Side-chain chemistry of a minibinder against YtxJ

A site made mostly of loops, with hydrophobic side chains scattered among charged and polar ones, asks a binder to cover nonpolar surface while still satisfying hydrogen bonds. The target here, the bacillithiol system redox-active protein YtxJ from Bacillales, presented such a site to a helical minibinder of 63 residues.

Target sequence: MNLSNTTGNASAGSTKGVVIKVQQLTTSEDVREFLTQSNNQPVLIFKHSTTCPISAAANKEVTAYEKQSDTQIGLIRVIEERPISLELADTLQVRHQSPQAIVVRDGKAVWNTSHFDITVNALTEAIAENR

Starting binder sequence: SALEILEERIKNYSPKFRKYLIKSFKYYLENKAEELSDEEVVEQFFELSFGSEEDYKKNFKDM

This is the structural model for those sequences.
């Protein structure tokens, strides 16, 4: 019996594979590098609070969207990464809200929404319209 | 104290939401590094947690 742990072999190169990239942004450099990715395709920034019930509802919608999308998603925890959360509002010229979803293209915020308006359908439409 | 200012400002919120805010505020204070007055600390916490007072009225008031 070969113990090479080949269980993942059949799924190593998933034939349905869309790799969804979700990245927590914790530094100003993380944010700058993530925003540069918006030059090739729209990207999504999701600001949330890990202890807020409204963020929990929005997180469920973003998670469902992520599973059906190849969009790159940057997560910012608004309390823990307070400096970059507030700095980003100035950089993108989008008033800070929490929870908040922002679509960025070519380094500019082209769409945003917040609270209970963060839904799979809204995210899907915003990304499609800002390719 | 900053906690006393917070508690006075949220005294008319629902009991469950007040409990959440007090707990979240204590967590925020542990992560605060800036030199702010007690009132400024509370204002920054509200901004981080909601955004604006209008956001509170629209989304959180009835929680």
């Amino acid at each position: 019996m070969n113990l090479s742990n080949t269980t993942g072999n059949a799924s190593a190169g998933s034939t349905k594979g869309v790799v969804i990239k979700v990245q927590q942004l914790t530094t100003s450099e993380d944010v700058r590098e993530f925003l540069t990715q918006s030059n090739n395709q729209p990207v999504l920034i999701f600001k949330h609070s890990t202890t807020c019930p409204i963020s929990a509802a929005a997180n469920k919608e973003v998670t469902a969207y992520e599973k059906q999308s190849d969009t790159q998603i940057g997560l910012i925890r608004v309390i823990e990464e307070r400096p970059i959360s507030l700095e980003l509002a100035d950089t993108l010229q989008v008033r800070h809200q929490s929870p908040q979803a922002i679509v960025v293209r070519d380094g500019k915020a082209v769409w945003n929404t917040s609270h209970f308006d963060i839904t799979v359908n809204a995210l899907t439409e915003a990304i499609a319209e800002n390719r | 104290s900053a906690l006393e200012i917070l508690e006075e400002r949220i005294k008319n919120y629902s009991p469950k939401f007040r409990k959440y805010l007090i707990k979240s505020f204590k967590y925020y204070l542990e992560n605060k590094a800036e030199e702010l007055s007690d009132e400024e600390v509370v204002e920054q916490f509200f901004e981080l947690s909601f955004g604006s007072e209008e956001d509170y009225k629209k989304n959180f008031k009835d929680m």

All structures were computer models, and the effects on binding were predicted from them rather than measured. Each round changed the reference, meaning the best binder so far, and was judged against it. The starting design was the first reference.

Round 1 changed serine 52 to tyrosine, and predicted binding was weaker. The serine, in a binder loop, had hydrogen-bonded to target Arg95. The variant could not be placed reliably on the target, so it is only an inference that the ring was too bulky to keep that bond.

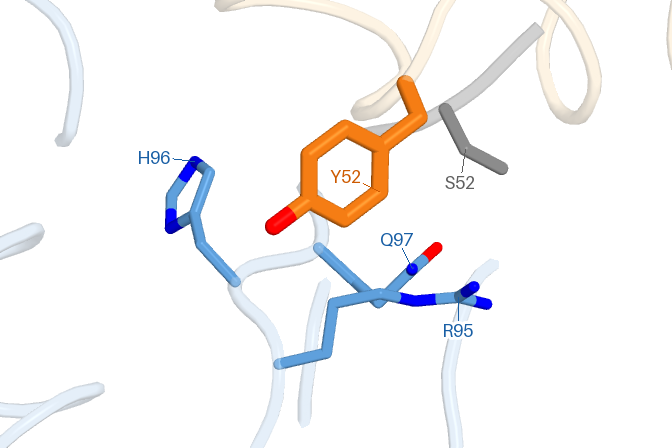
Serine 52 to tyrosine, with the old side chain in gray, the new one in orange, and target Arg95, His96 and Gln97 in blue. Throughout, dashed lines are the polar contacts of just the one model drawn; the text follows the consensus of the predictions, so the two can differ.

In round 2, tyrosine 20 to aspartate came out behind in the prediction. From helix 2, the tyrosine had rested against target Thr51, Cys52 and Pro53. No dependable complex emerged with aspartate, whose short, charged side chain probably covered this surface poorly.

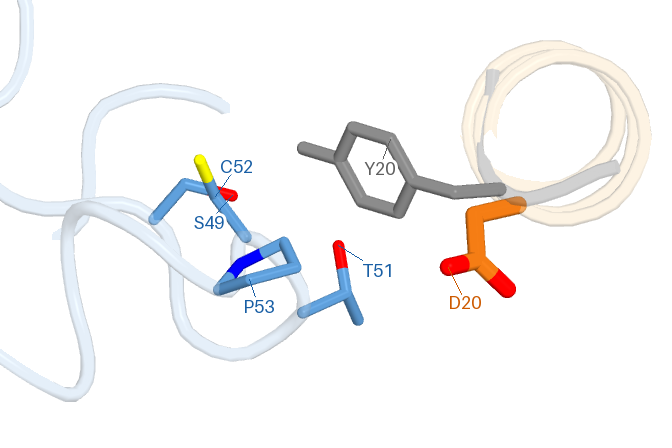
Tyrosine 20 to aspartate, overlaid on the reference pose near target Thr51, Cys52 and Pro53.

Phenylalanine 60 to leucine, in round 3, gave a poorer predicted binder. The ring, in the binder's final loop, had touched target Ile54 and His115. The variant's placement was uncertain, but leucine is also hydrophobic, which suggested that shape or reach mattered here.

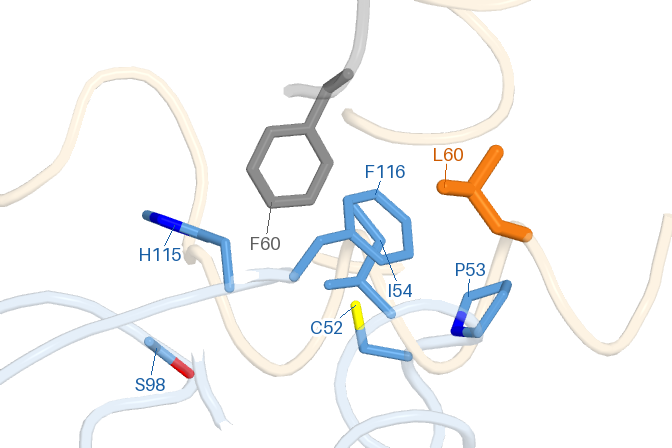
Phenylalanine 60 to leucine, overlaid on the reference pose near target Ile54, His115 and Phe116.

Round 4 combined tyrosine 27 to glutamate with glutamate 47 to aspartate, and the pair was predicted to be harmful. Binder Tyr27, in helix 2, had lain against target Ile79 and Glu80 and hydrogen-bonded to the latter. Binder Glu47, in helix 3, had made a backbone hydrogen bond to target His96. A new carboxylate might have repelled target Glu80, but the model was inconclusive and the two effects could not be separated.

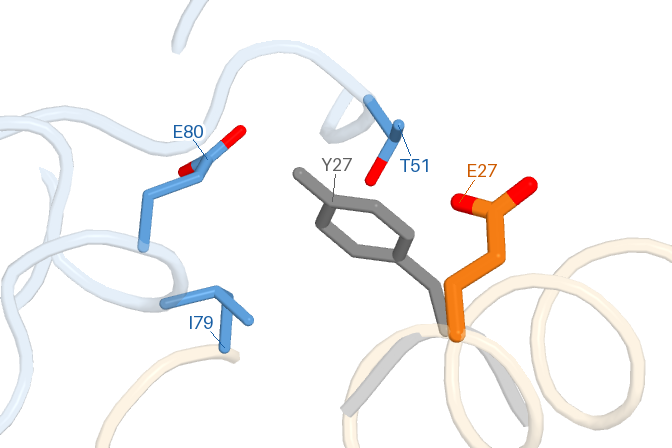
Tyrosine 27 to glutamate, overlaid on the reference pose near target Thr51, Ile79 and Glu80.

With phenylalanine 60 to tryptophan in round 5, predicted binding was weaker. Whether the contacts with target Ile54 and His115 survived was unclear. The double ring may have been too large for the space.

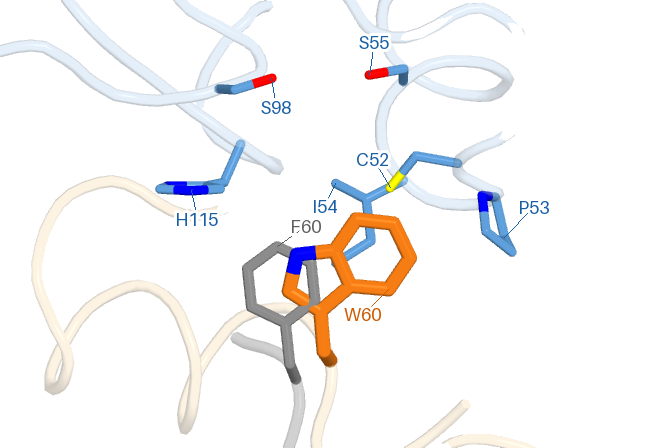
Phenylalanine 60 to tryptophan, overlaid on the reference pose near target Pro53, Ile54 and His115.

Round 6 changed glutamate 47 to leucine, which came out behind in the prediction. The variant had no trustworthy binding geometry. Because the original hydrogen bond to target His96 used the backbone, the contacts did not explain why the side chain mattered.

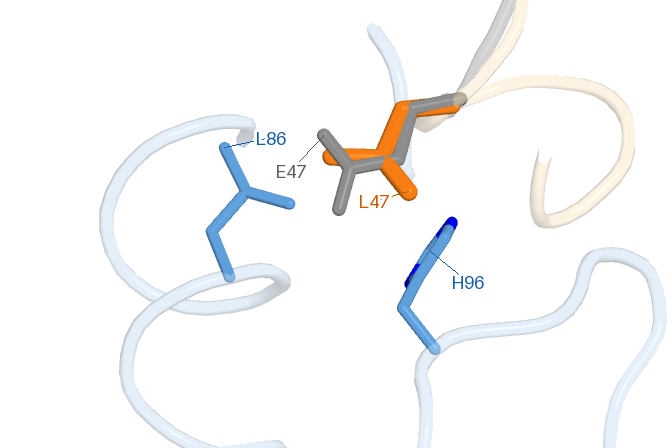
Glutamate 47 to leucine, overlaid on the reference pose near target Leu86 and His96.

Lysine 32 to arginine and phenylalanine 50 to aspartate, made together in round 7, gave a poorer predicted binder. The lysine, in a loop, had only grazed target Arg82, whereas the backbone of binder Phe50, in helix 3, had hydrogen-bonded to the target's Ser98 backbone and to its His115. A charge may have disturbed that close pairing, although the new contacts were uncertain and neither change was tested alone.

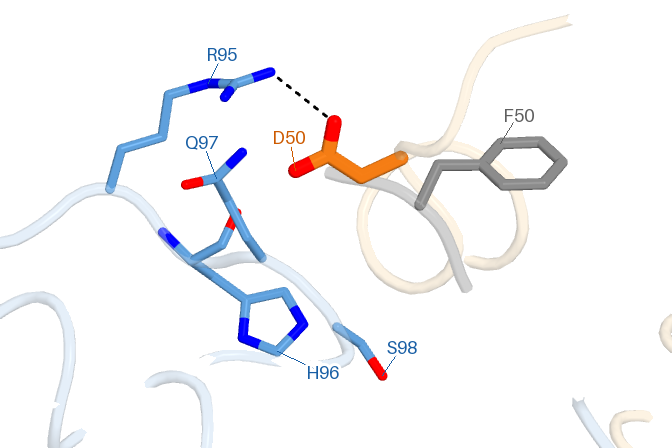
Phenylalanine 50 to aspartate, with target Arg95, His96, Gln97 and Ser98.

In round 8, tyrosine 56 to phenylalanine was predicted to be helpful. Neither ring, in helix 4, made lasting contact with the target. Elsewhere, binder Ser24 gained a hydrogen bond to the backbone of target Thr51, and binder Tyr20 lost its packing against target Thr51 and Cys52. Removing the hydroxyl presumably acted indirectly. This variant became the reference.

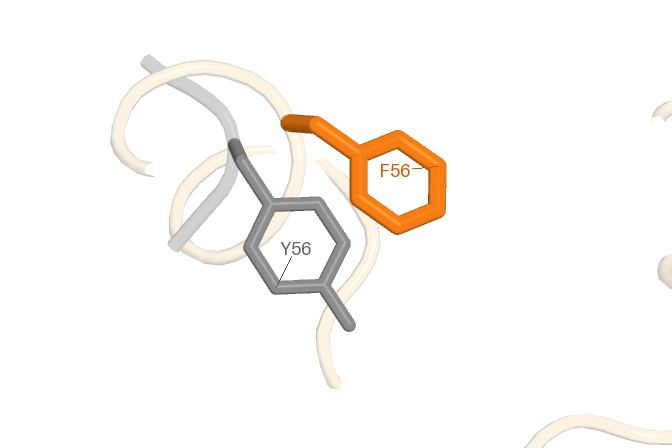
Tyrosine 56 to phenylalanine, with no target residue close enough to draw.

Round 9 changed tyrosine 27 to alanine, and predicted binding was far weaker. In the reference, the tyrosine touched target Thr51, Ile79 and Glu80 and hydrogen-bonded to the last. The variant yielded no convincing complex, probably because a methyl group could replace neither the ring nor its hydroxyl.

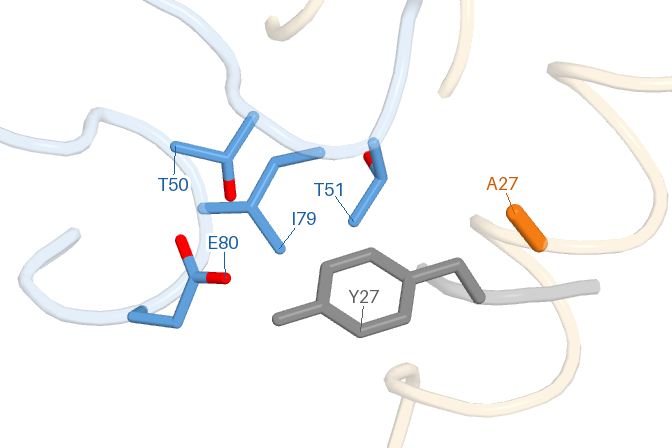
Tyrosine 27 to alanine, with target Thr51, Ile79 and Glu80.

Asparagine 31 to phenylalanine, in round 10, came out far ahead in the prediction. The asparagine, in helix 2, had touched target Ile79. The phenylalanine covered both target Ile79 and Glu80, and its backbone hydrogen-bonded to target Arg82. Binder Gln44 also gained contact with target Arg82, and binder Asn59 with target Phe116. A broad nonpolar ring likely suited the isoleucine better than a small amide did. The change was carried forward.

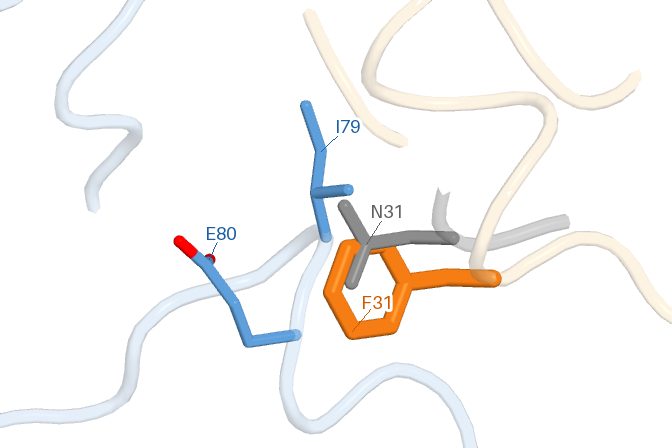
Asparagine 31 to phenylalanine, with target Ile79 and Glu80.

In round 11, glycine 51 to histidine was predicted to be very harmful. This loop glycine had lightly brushed the target stretch from Arg95 to Ser98. The variant could not be positioned with confidence, perhaps because there was no room for a side chain or because the loop needed glycine's backbone freedom.

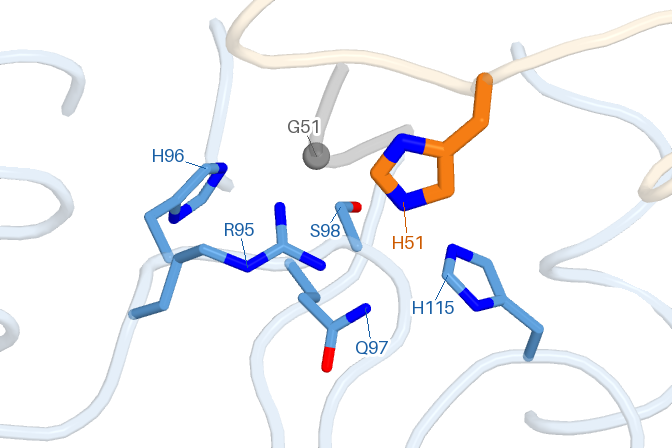
Glycine 51 to histidine, overlaid on the reference pose near target Arg95 through Ser98.

Round 12 paired tyrosine 20 to isoleucine with phenylalanine 60 to tyrosine, giving a better predicted binder. Binder Ile20 kept the contact with target Pro53, while binder Tyr60 kept target Ile54 and also reached target Phe116. Binder Leu21 gained contact with target Ile54, although binder Asp55 and Asn59 stopped packing against target His115 and Phe116, respectively. The hydrophobic fit may have improved overall, but neither change could be credited alone. Both entered the reference.

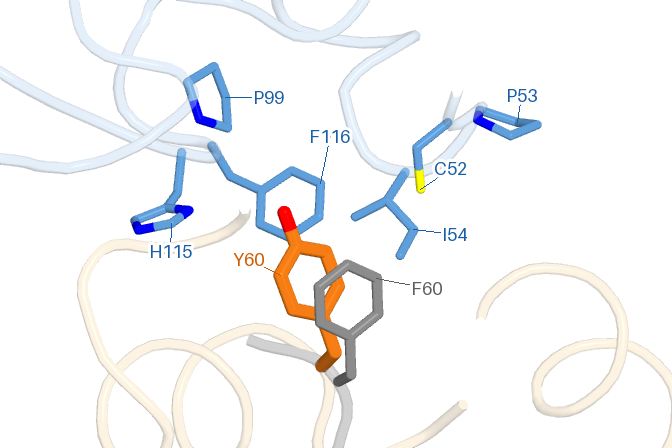
Phenylalanine 60 to tyrosine, with target Pro53, Ile54, His115 and Phe116.

Aspartate 62 to lysine, in round 13, was predicted to be harmless, with no clear gain. Neither side chain at this loop position engaged the target steadily, which probably explained why reversing the charge mattered little. Binder Leu21 lost its contact with target Ile54. The change was not kept.

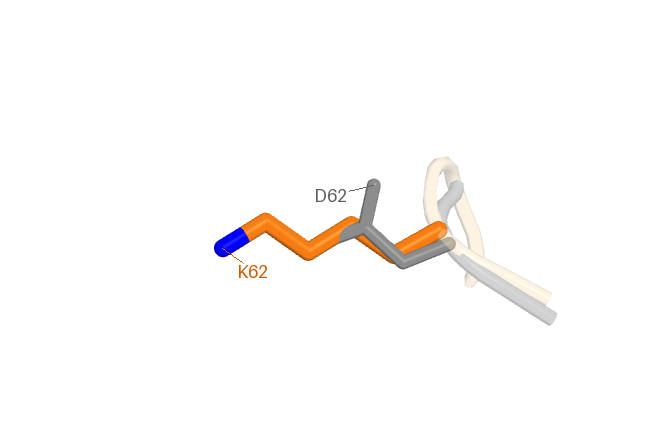
Aspartate 62 to lysine, with no target residue close enough to draw.

Round 14 changed phenylalanine 31 to leucine, and predicted binding was weaker. Leucine retained the contact with target Glu80 and the backbone hydrogen bond to target Arg82 but no longer reached target Ile79, and binder Gln44 lost its packing against the arginine. Hydrophobicity without the ring's reach was apparently not enough.

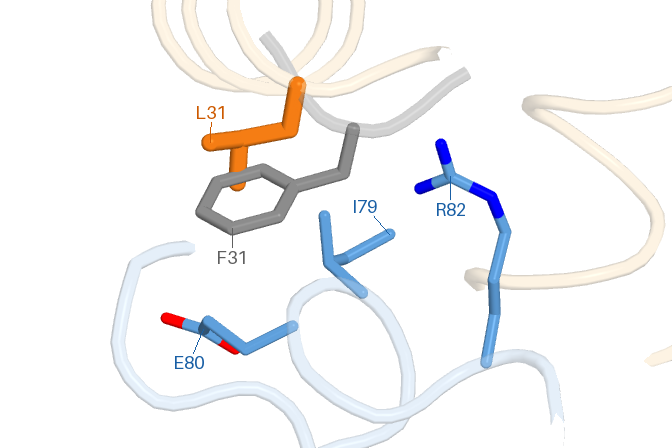
Phenylalanine 31 to leucine, with target Ile79, Glu80 and Arg82.

In round 15, tyrosine 27 to lysine came out behind in the prediction. Lysine could in principle have paired with target Glu80, yet it only skimmed target Thr51. The tyrosine's packing and hydrogen bond were gone, as was the contact of binder Gln44 with target Arg82. A flexible, charged chain seemed a poor substitute for the ring.

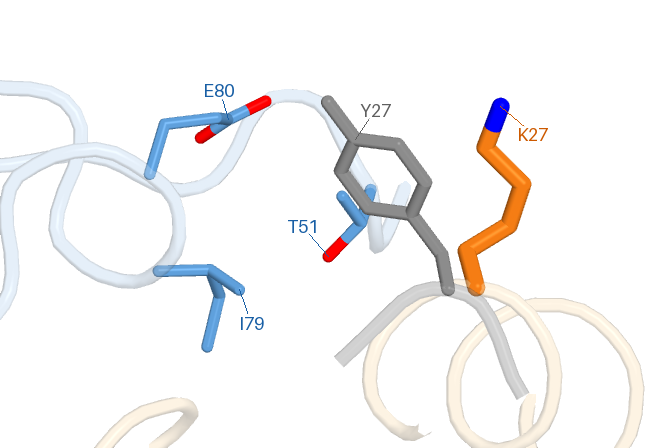
Tyrosine 27 to lysine, with target Thr51, Ile79 and Glu80.

Round 16 combined serine 24 to arginine with tyrosine 27 to tryptophan and gave a far poorer predicted binder. The arginine, in helix 2, kept the serine's contact with target Cys52, reached target Ile79 and hydrogen-bonded to target Ser49 and Thr51. The tryptophan still lay against target Ile79 and Glu80, but lost the hydrogen bond to the glutamate and the contact with target Thr51. Two large neighbours may have crowded each other, though the contacts did not account for so large a setback or show which change caused it.

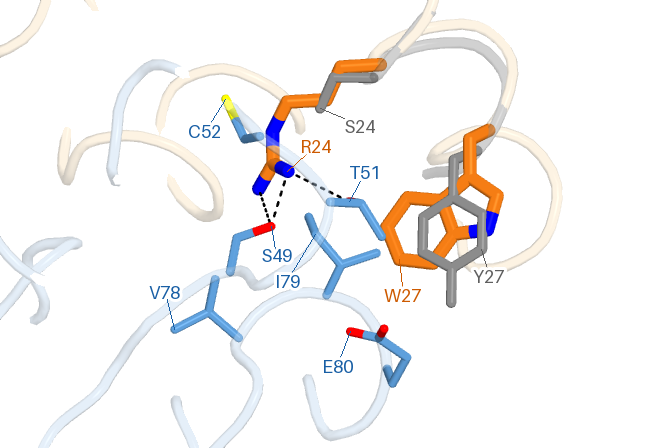
Serine 24 to arginine and tyrosine 27 to tryptophan, with target Ser49, Thr51, Cys52, Ile79 and Glu80.

The best design overall came from round 12. It carried tyrosine 20 to isoleucine, asparagine 31 to phenylalanine, tyrosine 56 to phenylalanine and phenylalanine 60 to tyrosine. Its predicted binding was far stronger than that of the start, and its interface was modelled with confidence.

Final binder sequence: SALEILEERIKNYSPKFRKILIKSFKYYLEFKAEELSDEEVVEQFFELSFGSEEDFKKNYKDM

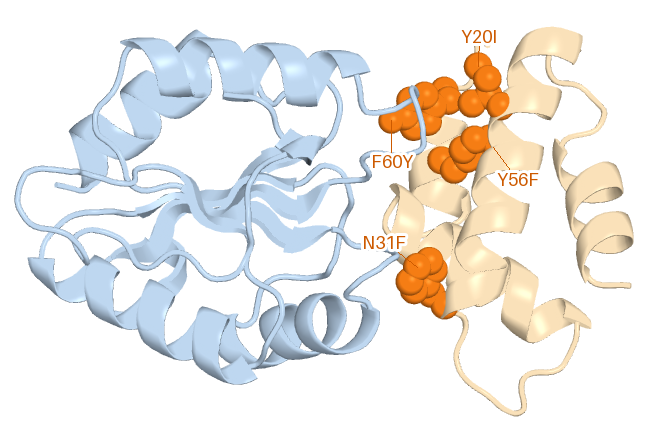
The whole final complex, with the target in pale blue, the binder in pale orange and side chains that differ from the start as orange spheres.

The predictions favored a binder that covered target Ile79 and Glu80 with two rings: tyrosine at position 27, which also supplied a hydrogen bond, and phenylalanine at 31. Over target Pro53, Ile54 and Phe116, they favored a largely nonpolar surface, formed by binder Phe17, Ile20, Leu21, Phe50 and Tyr60, with a single aromatic ring at 60. In the best model, the backbones of binder Glu47, Leu48 and Phe50 supplied hydrogen bonds to target His96, Ser98 and His115, and binder Asp55 formed a salt bridge with target Arg95. Away from direct contact, phenylalanine was preferred to tyrosine at binder position 56. The predictions argued against replacing binder Tyr27 or Glu47, adding bulk at binder Gly51 or Ser52, and placing leucine at 31, leucine or tryptophan at 60, or aspartate at 20 and possibly at 50.